Side-chain swaps in a nanobody against an ADP-ribosylglycohydrolase family protein

The target was an ADP-ribosylglycohydrolase family protein from Pseudomonadota.

Target sequence: MSEGQIHAIGQGLLDCSLPKQQWTHAAHLAAALWLVVARPDIDAPIAMPGIIRAYNLACGVANTDTGGYHETITQASLRAVADYVRQQPAGSGLAALCTGLLASSVGDKHWPLKYWSSDCLFSTEARRNWVEPDLQALPF

Starting nanobody, numbered sequentially along the chain: QLQLVESGGGLVQAGGSLRLSCTASGSSDEMGWFRQGPGKEREFVAYIDIDGGITYYADSVKGRFTISRDNAKNTLYLQMNSLKSEDTAVYYCAAAEDLDGGDKVWGKGTRVTVSS

This is the structural model for those sequences.
């Protein structure tokens, strides 16, 4: 994924213009990386509930107890991306960071199921609020 | 199907204020404002959840526009302050219906013209 593609994904998320079919797992990680690296002026953990919920509305996706925005997955993903960036050499380019991130364990969209059971992760509680992993602690 | 009717648009001088309303025929958990300027694509303006606990604004309006709602009246509001010529657009109310994957419903729009 090029630096230009990462910027376009991040900007398209913020202004709700990113086409729904482009909002893939890789795009989720690219946007999170872009927020951490290119937009430190945005407090991503605080801002993301509004950003994603608004984007879902723009795409015709309902934010319900069973679909749309997911607080536990979102916050876990932001923590994982921030931790990944901290472990990389200073001055690493955005495209190189994204390539390595997508090749890491979080590149698999099912990665949270290593830490949460399915019943726990897909509960209403985990969707609405942060819920601690029930299988094993996050390493980040 | 949920129906949305916007009102409150008009002609206003730059630096002025205007308040838009959107009356819904029923309740919706999530609502927002969008706008379409002359020759432009429709763009996001503001979002609010059911209890007003979560709001989000486009960068171009942050600090100038305030979204709010009155659930007893099924009404969404947009208070627009410090208006600029680039705010000239047709403003649309939007809501998600919890039907078959959450169909989005639009109002007819209300026109706002900001003159210098």
């Amino acid at each position: 994924m090029s630096e230009g593609q990462i910027h376009a994904i991040g900007q398209g998320l913020l202004d709700c213009s990113l086409p729904k079919q482009q909002w893939t797992h890789a795009a989720h990680l690219a946007a999170a990386l872009w927020l951490v690296v290119a937009r430190p002026d945005i407090d991503a953990p605080i801002a993301m509930p509004g950003i994603i919920r608004a984007y879902n509305l723009a795409c015709g996706v309902a934010n319900t107890d069973t679909g749309g925005y997911h607080e536990t997955i979102t916050q876990a993903s932001l923590r994982a991306v921030a931790d990944y960036v901290r472990q990389q050499p200073a001055g690493s380019g955005l495209a190189a960071l994204c390539t390595g991130l997508l090749a890491s364990s979080v590149g698999d969209k099912h990665w949270p199921l290593k830490y949460w059971s399915s019943d726990c992760l897909f509960s209403t509680e985990a969707r609405r609020n942060w819920v601690e992993p029930d299988l094993q602690a996050l390493p980040f | 199907q949920l129906q949305l009717v916007e009102s409150g648009g008009g002609l206003v001088q730059a630096g002025g204020s205007l308040r838009l309303s959107c009356t819904a025929s029923g309740s919706s958990d999530e609502m927002g404002w969008f706008r379409q300027g002359p020759g432009k694509e429709r763009e996001f303006v503001a979002y609010i959840d059911i209890d007003g606990g979560i709001t989000y604004y486009a960068d171009s309006v942050k600090g100038r526009f305030t979204i709010s709602r009155d659930n007893a009246k099924n009404t969404l509001y947009l208070q627009m302050n410090s208006l600029k010529s680039e705010d000239t657009a047709v403003y649309y109310c939007a809501a998600a219906e919890d039907l078959d994957g959450g169909d989005k419903v639009w109002g007819k729009g209300t026109r706002v013209t900001v003159s210098s």

Every structure and outcome here was computed, and none was measured in an experiment.

The first step, Y56F/G102L, was predicted to diminish binding greatly. The binder's Tyr56 had rested against target residues Gly50, Ile51 and Ala54 and hydrogen-bonded to the backbone of Leu14, while its Gly102 grazed the target loop from Gly60 to Ala62. Phenylalanine lacks tyrosine's hydroxyl, and leucine may have crowded the loop, but the variant had no reliable pose in which to check either idea. The start remained the parent sequence, the best design so far, on which the next swaps were made.

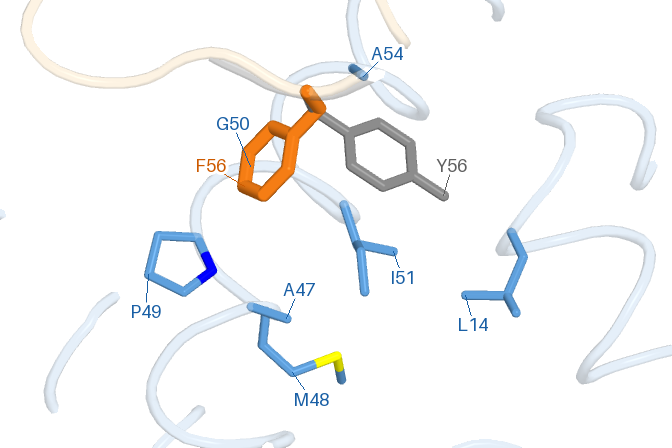
Y56F laid onto the parent's pose near target Leu14, Gly50, Ile51 and Ala54, with the old side chain gray, the new one orange and the target blue. Dashes in these pictures mark polar contacts in a single prediction; the text goes by what most predictions agree on, which may be fewer bonds.

Y56W/K104Y also sharply diminished predicted binding. The binder's Lys104 had leaned on target Ala58 and hydrogen-bonded to its backbone. Both swaps put bulkier groups at contact sites, and either could explain why the variant could not be placed with confidence. Neither was kept.

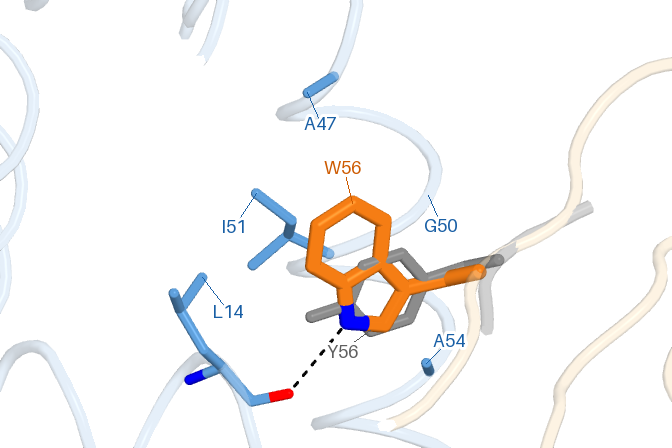
Y56W beside target Leu14, Gly50, Ile51 and Ala54.

D29S/K104R was predicted to boost binding greatly and became the parent sequence. The binder's Arg104 hydrogen-bonded to the target backbone at Leu57 as well as Ala58, and its packing moved to Leu57 and Gly60. Arginine's broad guanidinium group is well suited to backbone carbonyls exposed near the end of a helix. Binder position 29 had no lasting contact before or after, so Arg104 was the likelier cause, though it was not tried alone.

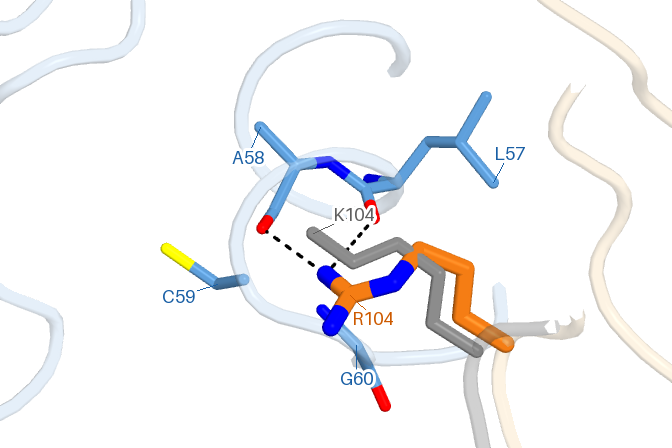
K104R beside target Leu57, Ala58, Cys59 and Gly60.

With D100K/R104L, binding was predicted to get a further boost, and both swaps were carried forward. The binder's Leu104 gave up arginine's hydrogen bonds but stayed against target Leu57 and Gly60, suggesting that nonpolar contact was enough there. Binder position 100 merely traded a glancing contact with target Thr66 for one with Thr64. Elsewhere, the binder's Glu30 gained packing against target Leu57, and its Leu99 formed a backbone-to-backbone hydrogen bond with target Asp65. The binder loop may have settled better, through either swap or both.

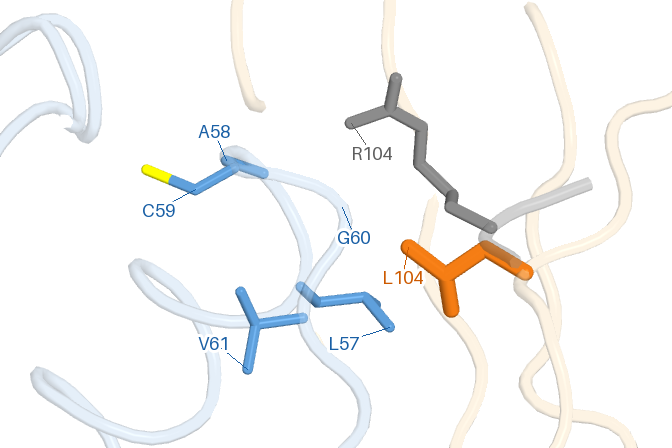
R104L beside the target stretch from Leu57 to Val61.

E30Y/L104H was predicted to diminish binding severely and was dropped. The binder's Glu30 had lain against target Leu57 and Asn63, hydrogen-bonding to both the side chain and the backbone of Asn63. Tyrosine cannot reproduce a carboxylate's geometry, and histidine put a polar ring where Leu104 had packed. No dependable pose emerged to separate these effects.

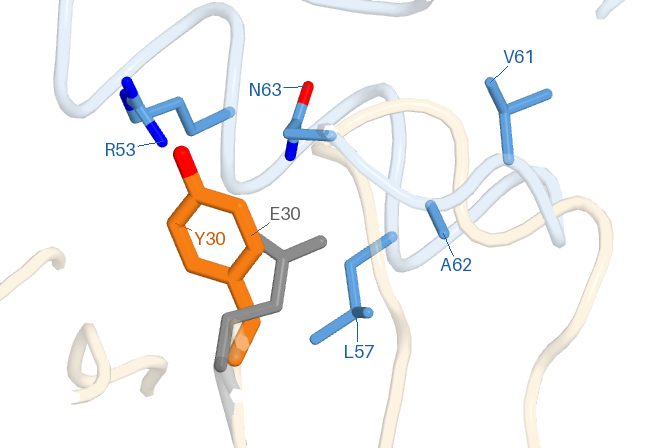
E30Y laid onto the parent's pose near target Arg53, Leu57 and Asn63.

The next step, K100H/L104S, diminished predicted binding, and the parent sequence stood. The binder's Ser104 hydrogen-bonded to the backbone of target Leu57 but lost the packing against Leu57 and Gly60, while His100 had no stable contact. The binder's Glu30 and Phe34 also lost their packing on Leu57, and its Leu99 no longer bonded to target Asp65. A hydrogen bond from a small side chain seemed a poor substitute for covering this patch, although His100 may have shared the blame.

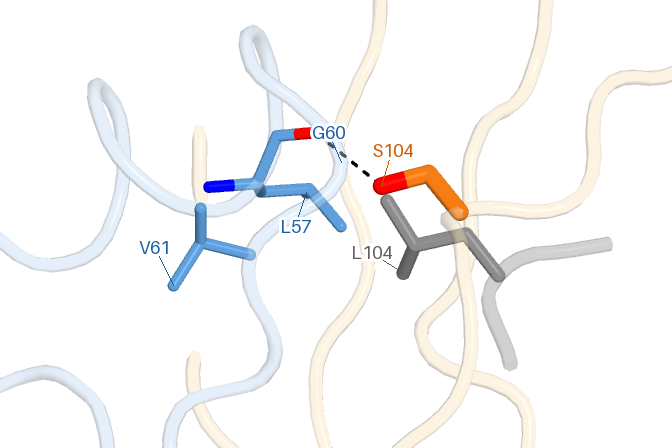
L104S beside target Leu57, Gly60 and Val61.

For E30F/I54Q, the prediction was greatly diminished binding, with no trustworthy pose. Phenylalanine's side chain cannot make Glu30's hydrogen bonds to target Asn63. The binder's Ile54 had sat against target Pro49 and Arg53, a contact that probably suited a compact hydrocarbon better than polar glutamine. The pair was discarded.

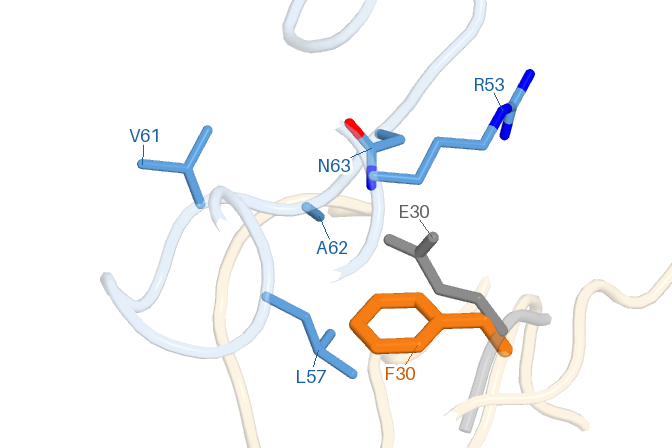
E30F laid onto the parent's pose near target Leu57, Ala62 and Asn63.

E30Y/A96V was likewise predicted to diminish binding steeply and was set aside. The binder's Ala96 had only brushed target Ala62, and valine may have been too large there. The variant could not be positioned reliably, but losing Glu30's bonds to target Asn63 offered an explanation shared with earlier steps.

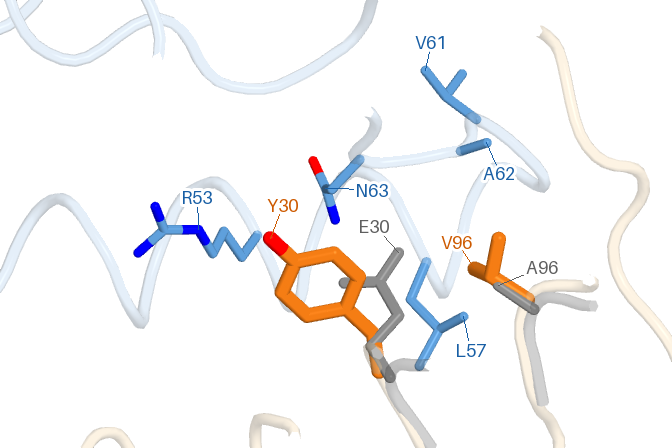
E30Y/A96V with target Arg53, Leu57, Val61, Ala62 and Asn63.

D98N/G101H left predicted binding about the same, so the parent sequence was retained. Both original binder residues had only skimmed target Thr64; afterward, Asn98 had no persistent contact and His101 grazed target Gly60. The binder's Gly102 gained a backbone-to-backbone hydrogen bond with Gly60, and its Tyr56 gained packing against target Leu14. In exchange, its Phe34 lost packing on target Leu57 and its Leu99 lost the bond to Asp65. Gains and losses may have cancelled.

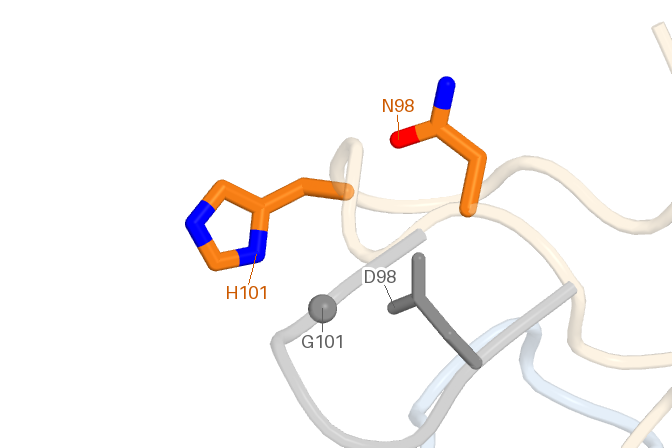
D98N/G101H, with the old binder laid onto the new pose and no target residue near enough to draw.

E30P/K100S was predicted to diminish binding heavily and was not adopted. The binder's Pro30 hardly reached target Leu57 and Asn63, its Ser100 made no regular contact, and its Leu99 lost the bond to target Asp65. Proline has neither glutamate's length nor its carboxylate. Since Lys100 had made only a faint contact, the loss of Glu30 was the more plausible cause.

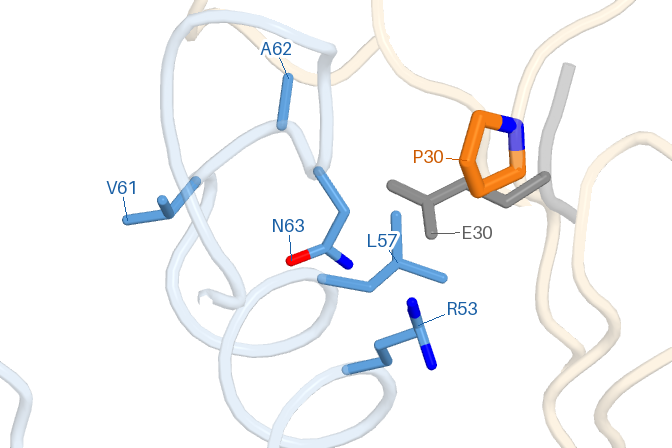
E30P beside target Arg53, Leu57 and Asn63.

After E30Y/I54T, predicted binding was again far diminished, and the parent sequence stayed. No convincing pose was obtained. Besides removing the carboxylate that bonded to target Asn63, this step left a smaller, more polar residue to cover target Pro49 and Arg53, and either change could have mattered.

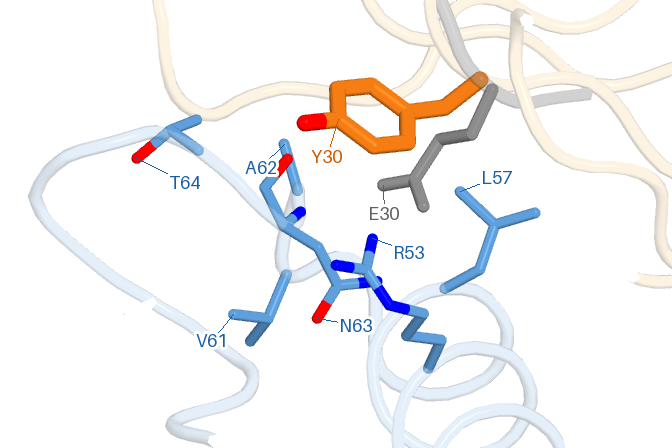
E30Y laid onto the parent's pose near target Leu57, Asn63 and Thr64.

Y47D/I54A was predicted to diminish binding drastically and was rejected. The binder's Tyr47 had lain across Arg53, Ala54 and Leu57 of the target helix. The variant took a different pose, with Asp47 just touching target His110 and Phe122, and the binder's Ala54 just touching His110. Shrinking both side chains probably removed the surface that had held the nanobody on the helix.

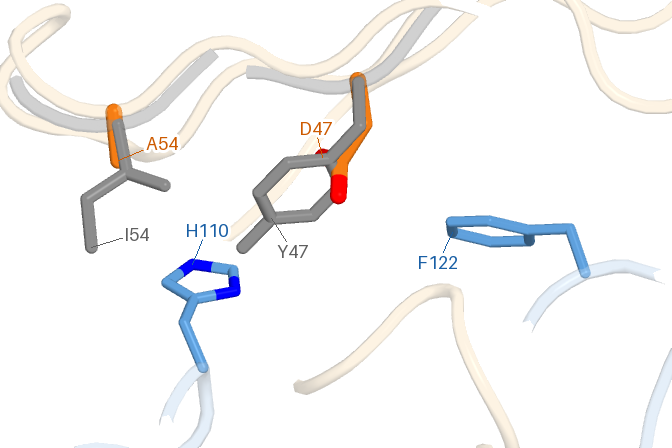
Y47D/I54A, with the old binder laid onto the new pose near target His110 and Phe122.

Swapping in E30M/Y56F strongly diminished predicted binding, leaving the parent sequence in place. Both replacements roughly preserved size while removing the polar groups suited to bonding with target Asn63 and Leu14. This suggested that shape alone was insufficient at one or both sites, though the pose was too uncertain to show it.

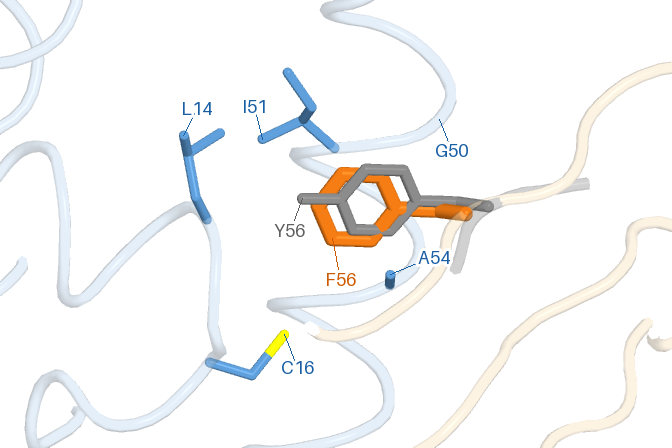
Y56F beside target Leu14, Cys16, Gly50, Ile51 and Ala54.

E30N/Y47R was predicted to diminish binding by a wide margin and went no further. Asparagine can hydrogen-bond, but it is neutral and shorter than glutamate, so it may have failed to reach target Asn63. The binder's Arg47 replaced an aromatic ring with a positive charge that target Arg53 might repel. Without a credible pose, both explanations remained conjecture.

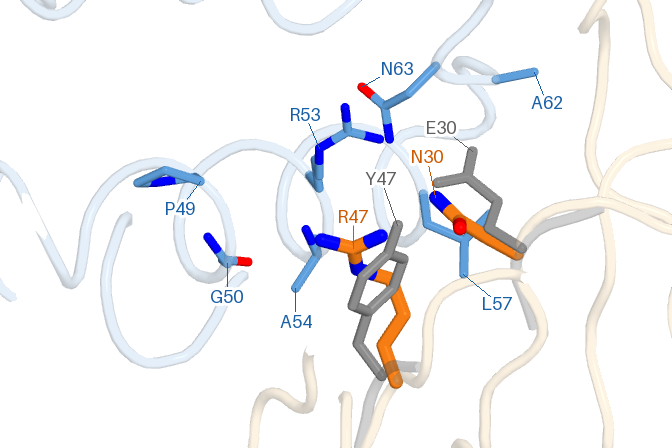
E30N/Y47R laid onto the parent's pose near target Arg53, Ala54, Leu57 and Asn63.

With M31F/Y47L, predicted binding was greatly diminished, and neither swap was kept. The binder's Leu47 still lay against target Arg53, Ala54 and Leu57, while Phe31 lost methionine's slight touch on Leu57. The binder's Glu30 gained a salt bridge with target Arg53 but lost its packing on Leu57 and its bond to the Asn63 backbone. Its Lys100 gained a backbone hydrogen bond to target Thr66, and its Ile54 came off target Pro49. The new polar contacts apparently did not make up for the disturbed fit.

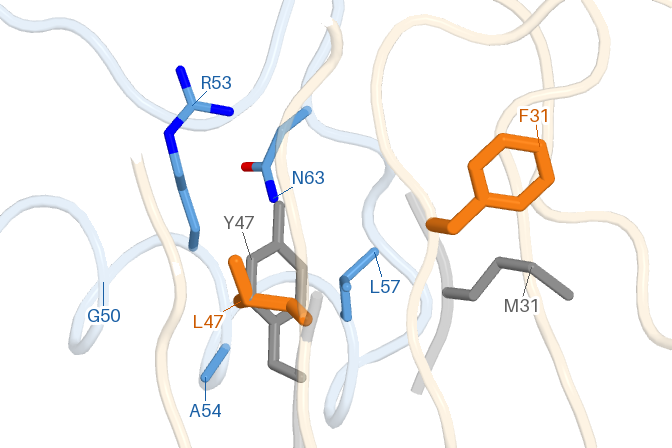
M31F/Y47L with target Gly50, Arg53, Ala54, Leu57 and Asn63.

E30Y/Y56V was predicted to diminish binding severely and did not replace the parent sequence. Valine lacks both the ring and the hydroxyl with which the binder's Tyr56 could span from the target helix to Leu14, and Glu30 was gone as well. No reliable pose showed which loss mattered more.

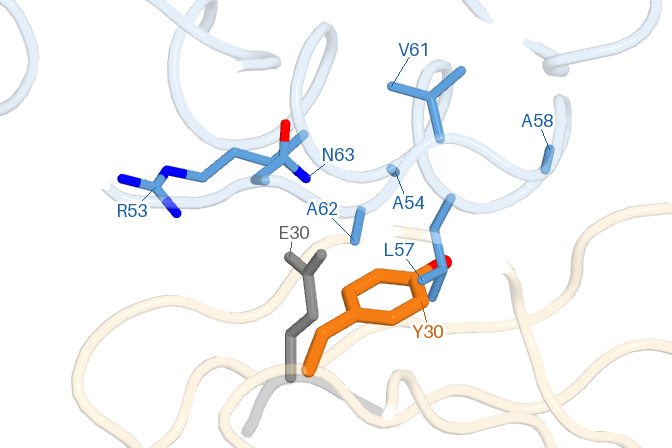
E30Y laid onto the parent's pose near target Arg53, Leu57, Ala62 and Asn63.

The best design overall came from the fourth step and carried D29S/D100K/K104L, which together were predicted to boost binding greatly over the start. Its interface was modelled with confidence.

Best sequence: QLQLVESGGGLVQAGGSLRLSCTASGSSSEMGWFRQGPGKEREFVAYIDIDGGITYYADSVKGRFTISRDNAKNTLYLQMNSLKSEDTAVYYCAAAEDLKGGDLVWGKGTRVTVSS

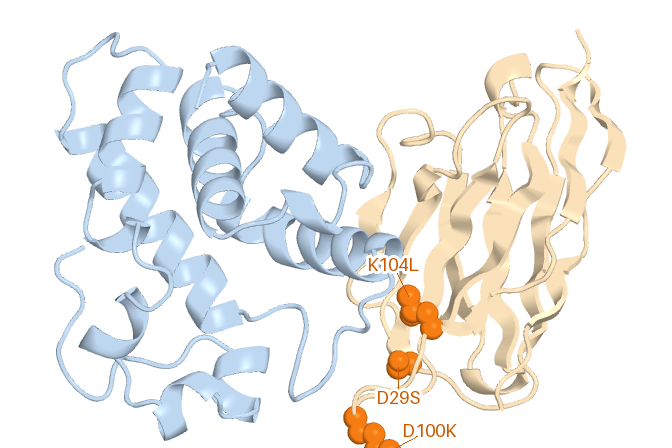
The whole final complex, with the target pale blue, the binder pale orange and the D29S/D100K/K104L side chains as orange spheres.

The predictions favored a binder that covered the target helix from Pro49 to Ala58 and hydrogen-bonded to the loop beyond it. On the binder, that meant glutamate at position 30 for target Asn63 and Leu57, tyrosine at 47 across Arg53, Ala54 and Leu57, nonpolar isoleucine at 54 against Pro49 and Arg53, and tyrosine at 56 to reach the Leu14 backbone. The binder's Phe34, on target Leu57 and Ala58, and Phe44, on Cys16 and Ala54, added aromatic packing but were never varied.

At binder position 104, the predictions favored enough side chain to cover target Leu57 and Gly60, as leucine or arginine did, over small serine. The binder's Leu99 contributed through its backbone, and positions 98 and 101 tolerated the swaps tried. The changes to avoid were replacements of the binder's Glu30, Tyr47, Ile54 or Tyr56: every variant lacking one had far weaker predicted binding, although the swaps always came in pairs, so each residue's share remained an inference.